Reshaping a helical minibinder against a polyketide cyclase

The target was a polyketide cyclase from Propionibacteriaceae. Its site combined a largely hydrophobic stretch of helices with neighboring loops and strands that carried several arginines. The starting binder was an 83-residue miniprotein that met this surface with two helices.

Target sequence: MAPFSAAHTIRIDVPPGRVHPLIDNLFRWPEWSPWDHADPGLERQFSGAEFGIGAEYAWQGDRRGGAGNLSITESTPFWITIDIHLDRPWRSHSRMRFIVLPGNDQTTTELVWTMTQETTGLSFLSALSLNMEAVIGTLFKESLGRIKEIAENPRSAS

Starting binder: NDLAIELFINLMEFMYNASDLQDEYERKAAEIRRRKGDSEDAEEEIEELKEEIKKEYKGLVKDFNKKVKRFFRKREELERERR

Structure prediction before any mutation:
Amino acid sequence: MAPFSAAHTIRIDVPPGRVHPLIDNLFRWPEWSPWDHADPGLERQFSGAEFGIGAEYAWQGDRRGGAGNLSITESTPFWITIDIHLDRPWRSHSRMRFIVLPGNDQTTTELVWTMTQETTGLSFLSALSLNMEAVIGTLFKESLGRIKEIAENPRSAS
Amino acid sequence: NDLAIELFINLMEFMYNASDLQDEYERKAAEIRRRKGDSEDAEEEIEELKEEIKKEYKGLVKDFNKKVKRFFRKREELERERR
Repeated sequence: MAPFSAAHTIRIDVPPGRVHPLIDNLFRWPEWSPWDHADPGLERQFSGAEFGIGAEYAWQGDRRGGAGNLSITESTPFWITIDIHLDRPWRSHSRMRFIVLPGNDQTTTELVWTMTQETTGLSFLSALSLNMEAVIGTLFKESLGRIKEIAENPRSAS
Repeated sequence: NDLAIELFINLMEFMYNASDLQDEYERKAAEIRRRKGDSEDAEEEIEELKEEIKKEYKGLVKDFNKKVKRFFRKREELERERR
């Protein structure tokens, strides 16, 4: 099964310092991530660093939530890299980056999301056509929009 | 945001159903190999099994693509209502 990559960009009308913690602090991810809300019975464990490099998050749920873990492997003022390991429904590994750049006047942020995914474990079925890149990209595009709303309206997000 | 949650749930259900089909194939193929080894008859049965599984998988893909199209229609409708 071939690997895929996807990217989306959004402009956020606040400085980067208001955006970066929403990603760098894994405790903030449920505020913008749809997968954290799909399974009401989802069990979550936060471990490692409080934020930044070495922060870790694991989840276990039913068919709506699956199971896996992720960790922050790079964290600078300008980007955050995350490794994601899915265990259920099937095993996979993905790597994504959030690039957090100041805009031209430094009162805005250009937030770029990129993702690379290794293909995984469905033998001859994996050769059949499926638009996974588009669906995964759409979910993250919606998540970027949510990050924008939270960053621009912090009272409504809290 | 409810729409994104729905899309994610639909993706997860598709992935689980696809994983279940792969498991079914592996069980049935292993049983054919147990009875008939690597014989020409076994290979024919395995090819027939693959075609049955592919047909079911194409159905799963078709159903999932319908849900993805519904997601985009609903999102577009919400954008028009917010204007």

Every structure and every effect on binding below came from a prediction, and none was measured. Each candidate made several substitutions in the incumbent, the best binder so far, so explanations that single one out are inferences.

The first candidate combined E45Q, K54L and F71Y, and according to the prediction it bound about as well as the starting design, which remained the incumbent. Binder position 45 had no steady contact either way, and L54 lay against target F124 and L128 as the lysine had. Y71 stayed on target T138 and turned its contact with E142 into a hydrogen bond.

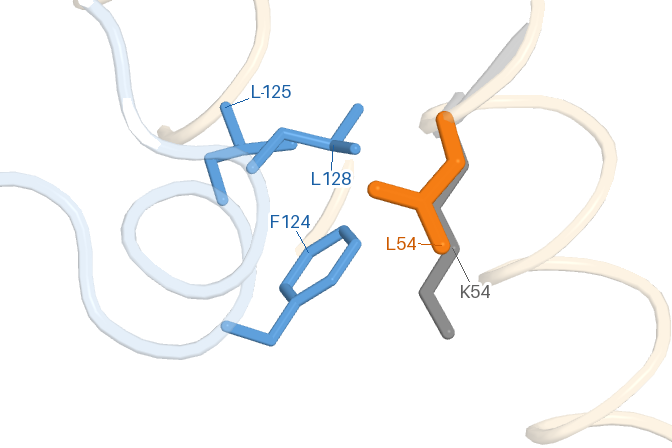
K54L beside target F124, L125 and L128, with the old side chain gray, the new one orange and target residues blue. Each close-up shows one of several predicted models, with close polar atoms joined by dashes; the text goes by what most predictions agree on, which may be fewer bonds.

Once A4Y, A18L and V61T were introduced, the modelled interaction strengthened, and this candidate became the incumbent. On the binder's first helix, Y4 kept alanine's contacts with target P34 and E142 and also reached L139. L18 settled against target W90 and L122, which alanine had only grazed, while T61 brushed target S129. The larger side chains at 4 and 18 plausibly covered more hydrophobic surface.

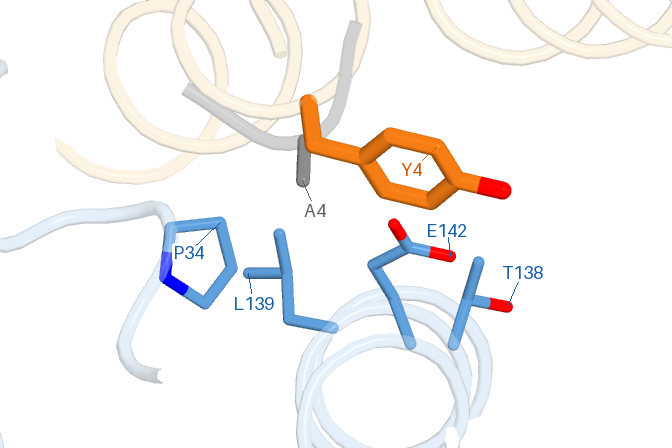
A4Y with target P34, T138, L139 and E142.

The N17E, T61H and F71K variant was expected to lose a great deal of affinity. H61 gained a hydrogen bond to target N131, but E17 lost the one to target R63 despite its complementary charge, and K71 left target T138. Binder L7 also came away from target V135, T138 and L139, a hydrophobic loss that may have outweighed the new bond.

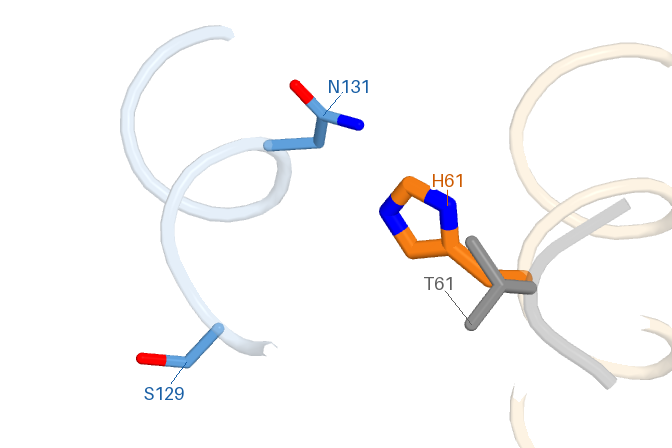
T61H with target S129 and N131.

With Y4R, Y25F and K54D, the binder engaged the target far less strongly in the model. R4 hydrogen-bonded to the backbone of target W32, but gave up L139 and put a positive charge near target R146, a likely source of repulsion. F25 preserved the contact with target F124, whereas D54 lost it.

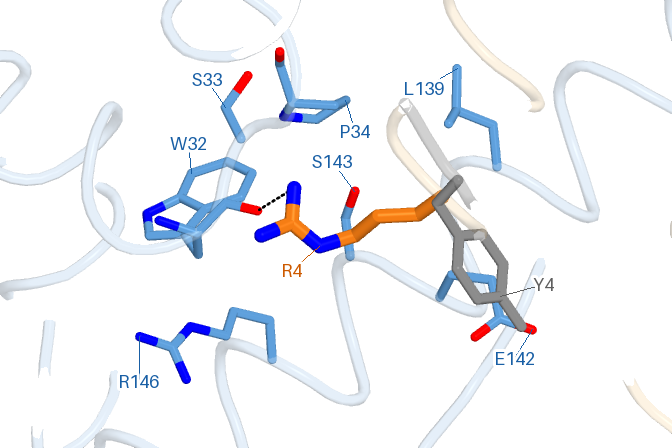
Y4R with target W32, P34, L139, E142 and R146.

L21E, F71L and F72Y together seemed highly unfavorable to predicted binding. Y72 rested more fully on target T138, but L71 no longer reached it. E21 lost leucine's contact with target L125, probably because a carboxylate is a poor partner for a hydrocarbon side chain.

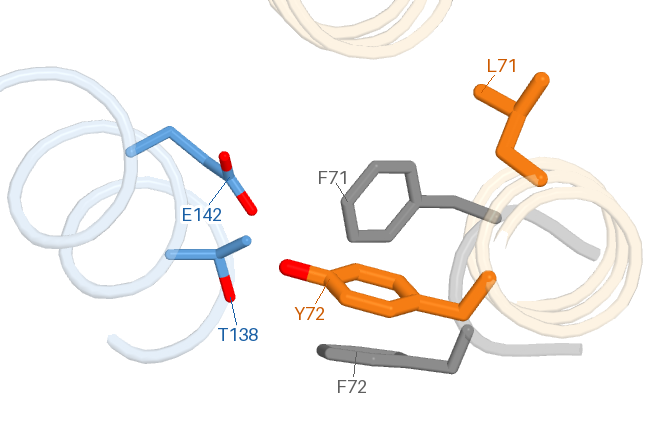
F72Y and F71L with target T138 and E142.

The F8E, L11M and L21I candidate was predicted to bind worse than the incumbent. Binder F8 had nestled among target W35, A38 and L139. Glutamate kept the latter two and hydrogen-bonded to the W35 backbone, but placed a charge in nonpolar surroundings. M11 added target L139 to its contacts, while I21 lost target L125, suggesting that shape mattered there as well as hydrophobicity.

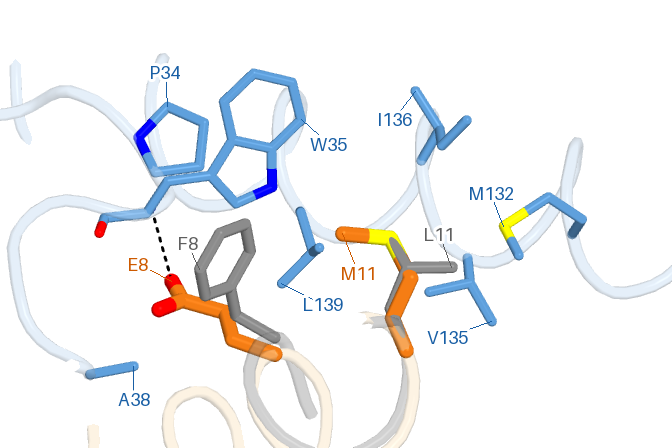
F8E and L11M with target W35, A38, M132, V135 and L139.

When F14K, N17D and N65H went in, the computed interaction weakened sharply. Binder F14 had leaned on target M132, N17 had hydrogen-bonded to target R63, and N65 had done so to target N131. Each replacement made only glancing contact with its partner. As with glutamate earlier, an acid at 17 did not form a salt bridge to R63.

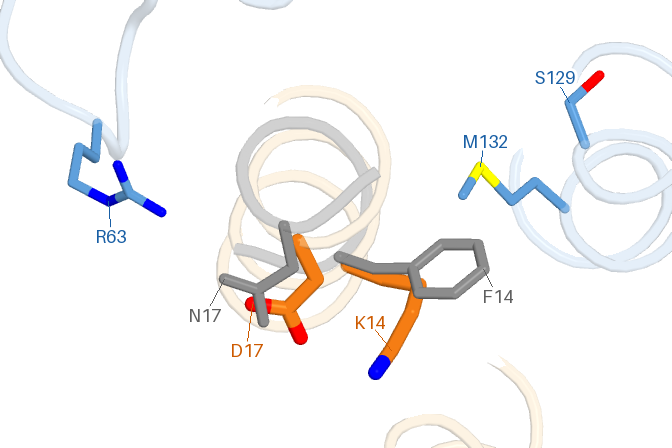
F14K and N17D with target R63, S129 and M132.

The F8S, I9H and R75T variant was expected to lose affinity. Serine retained only target L139 of phenylalanine's partners, presumably being too small to fill the space. H9 stayed against target R64 and exchanged nonpolar contact with A38 for a backbone hydrogen bond. T75 lost only a faint touch on target T138.

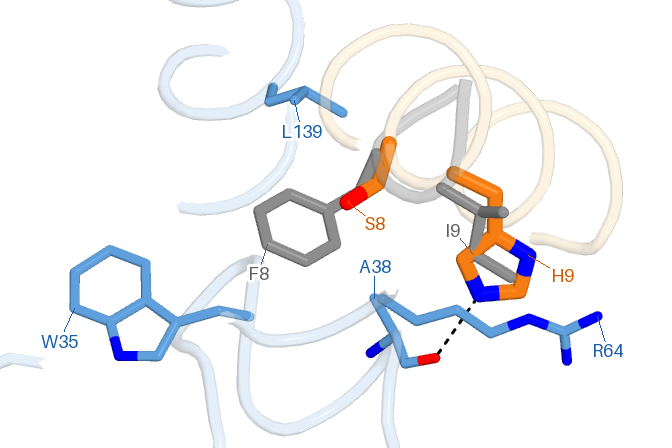
F8S and I9H with target W35, A38, R64 and L139.

Carrying Y16R, L21H and N65Y, the binder engaged the target far less strongly in the prediction, which could not place it reliably. Binder Y16 had lain against target R63, G66 and P89 and hydrogen-bonded to R88, so an arginine there may have been repelled. L21's contact with target L125 and N65's bond to target N131 were also at stake, leaving the cause uncertain.

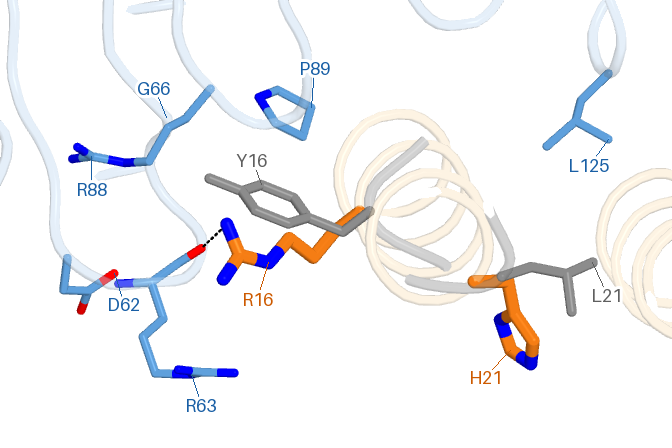
Y16R and L21H with target R63, G66, R88, P89 and L125.

L11Q, Q22E and K50E appeared unfavorable to modelled binding. E22 added hydrogen bonds to the backbone of target S123, F124 and L125, and E50 stayed on F124. However, Q11 left target M132 and set a polar amide among V135, I136 and L139. Binder L7, F14 and L18 also shed hydrophobic contacts, which the new bonds apparently did not repay.

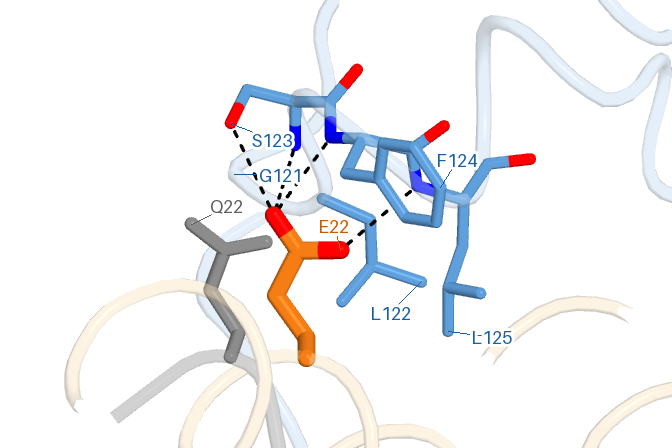
Q22E with target L122, S123, F124 and L125.

According to the prediction, the L7G, I9K and T61A variant bound far worse. Binder L7 had spanned target V135, T138 and L139, whereas glycine, which lacks a side chain and tends to destabilize helices, only grazed L139. K9 lost isoleucine's hold on target R64 and most of that on A38, and A61 had no steady contact.

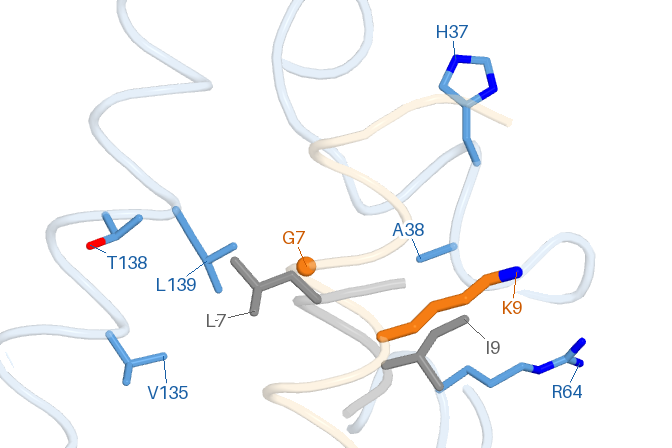
L7G and I9K with target A38, R64, V135, T138 and L139.

With Q22S, E40A and Y57G in place, the predicted interaction strengthened, making this the new incumbent. S22 kept target L122 but lost the hydrogen bond to S123, and position 40 stayed out of contact. G57 gave up tyrosine's contact with target L125 and its bonds to the A127 and S129 backbone. Meanwhile binder Y4 gained a hydrogen bond to target E142, and binder T61 one to the L128 backbone. Less bulk may have let the binder settle differently, but the contacts did not clearly explain the gain.

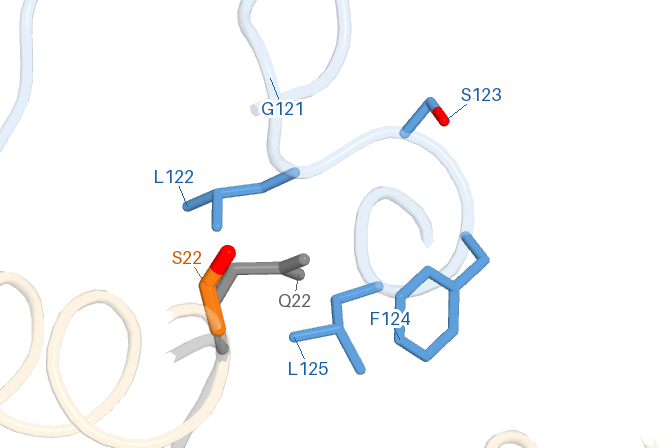
Q22S with target L122, S123, F124 and L125.

The I9V, L18N and V68Y variant was expected to lose much of that affinity. V9 kept isoleucine's partners, and Y68 added hydrogen bonds to target T138 and the A134 backbone. N18 traded contact with target W90 for a hydrogen bond to S126, and binder L7 slipped off target V135. Polar gains again seemed a poor exchange for hydrophobic contact.

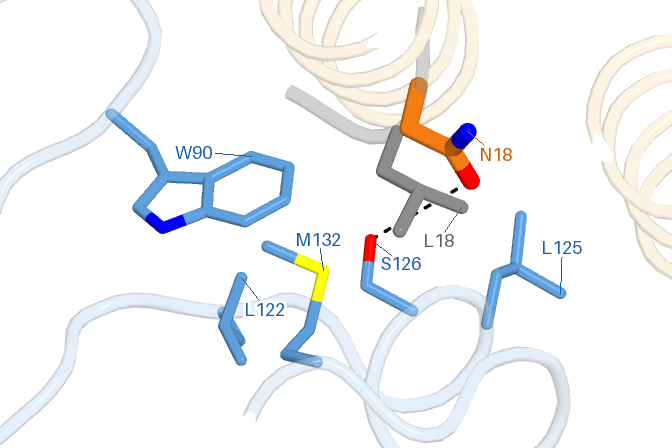
L18N with target W90, L122, L125 and S126.

The binder with Y4M, F14H and K54L engaged the target less strongly in the model. M4 touched target P34 and E142 but lost L139 and, having no hydroxyl, the hydrogen bond to E142. H14 stayed on target M132, and L54 rested on target L128. Elsewhere, binder D2 lost its salt bridge to target R146, and binder L18 left target W90.

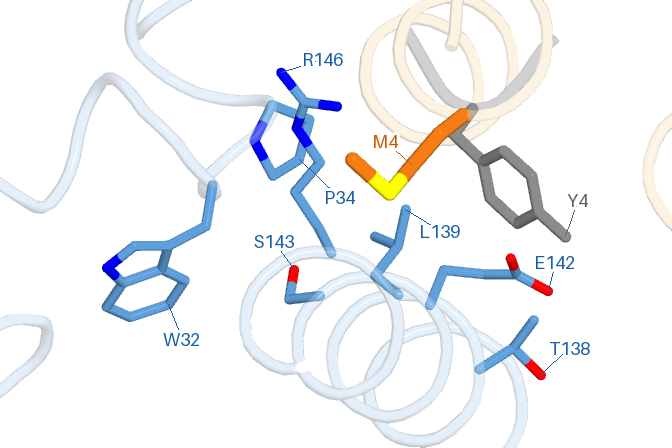
Y4M with target P34, L139, E142 and R146.

L7R, L18K and K58E seemed strongly unfavorable to predicted binding, and no dependable arrangement of the complex emerged. Both leucines had covered nonpolar surface, L7 around target V135 and L139 and L18 at target W90, where charges would probably be costly to bury. Binder K58 had lain against target L128.

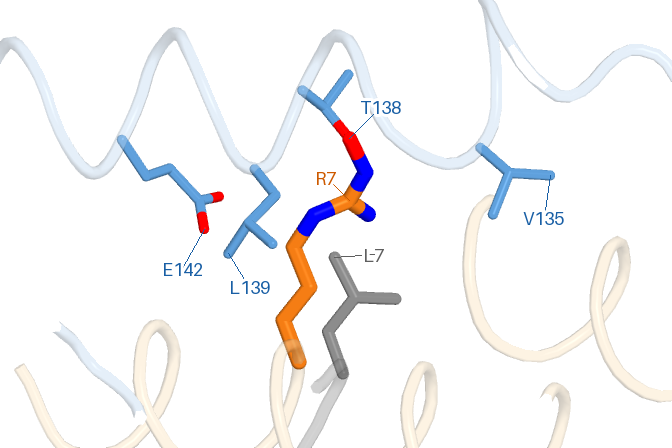
L7R with target V135, T138, L139 and E142.

The K50H, F64M and R75M candidate was computed to bind far worse than the incumbent. H50 kept target F124, and M75 lost only a marginal contact. M64, however, moved to target L130, away from N131 and V135, where the ring had rested. Binder F14 and M15 both lost target M132, hinting that F64 had supported its neighbors.

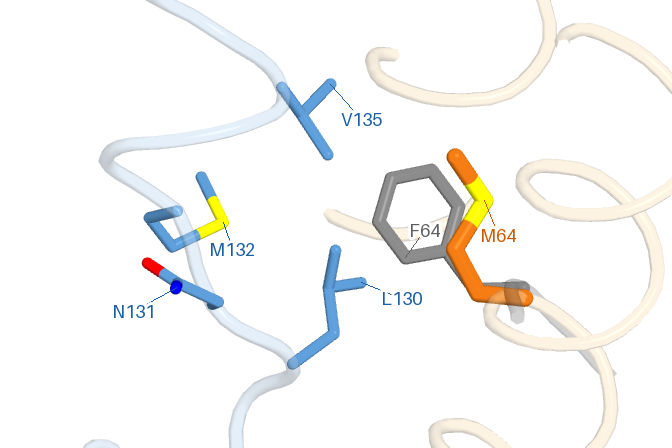
F64M with target L130, N131, M132 and V135.

Once F8L, M12L and K54Y were introduced, the modelled interaction persisted about unaltered, and the incumbent stayed. L8 kept target W35, A38 and L139, suggesting that this spot did not require an aromatic ring. L12 retained target P89 but lost R64 and G65, while Y54 made firmer contact with target F124 and L128.

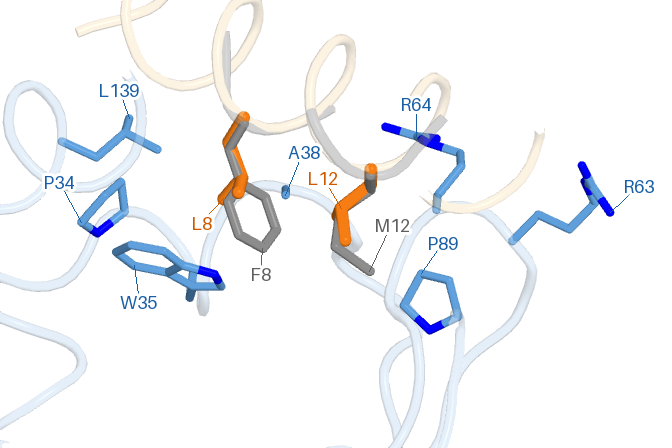
F8L and M12L with target W35, A38, R64, P89 and L139.

The best design overall was therefore the one carrying A4Y, A18L, V61T, Q22S, E40A and Y57G. It was predicted to bind far better than the start, with a confidently modelled interface.

Final binder: NDLYIELFINLMEFMYNLSDLSDEYERKAAEIRRRKGDSADAEEEIEELKEEIKKEGKGLTKDFNKKVKRFFRKREELERERR

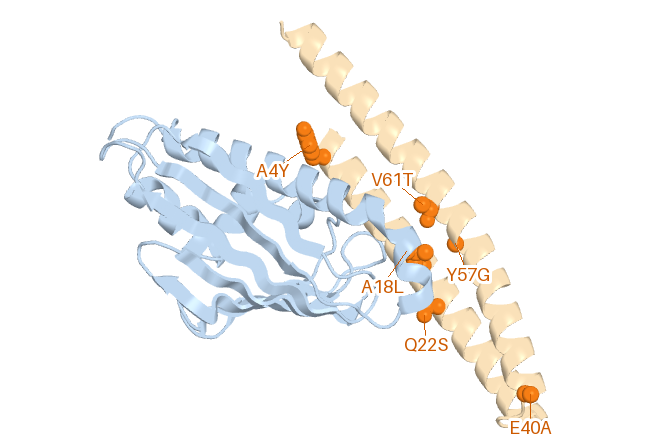
The final complex, with the target pale blue, the binder pale orange and side chains that differ from the start as orange spheres.

For this target, the predictions favored a hydrophobic face along the binder's first helix. That meant tyrosine at 4 for target L139 and E142, leucines at 7 and 11 around target V135, and phenylalanine or leucine at 8 against target W35. It continued with phenylalanine at 14 on target M132, and leucines at 18 and 21 on target W90 and L125. Beside this face, binder E13, Y16, N17 and D20 gathered around target R63, with Y16 also bonding to R88. On the second helix, the favored design kept F64 against target V135 and N65 bonded to target N131, and it accommodated small residues at 57 and, on the first helix, 22.

Since no substitution was tested alone, the warnings are tentative. The predictions went against candidates with charged or small polar residues on the hydrophobic face, arginine near the target's arginines, acids at binder position 17, or new hydrogen bonds bought at the expense of nonpolar contact.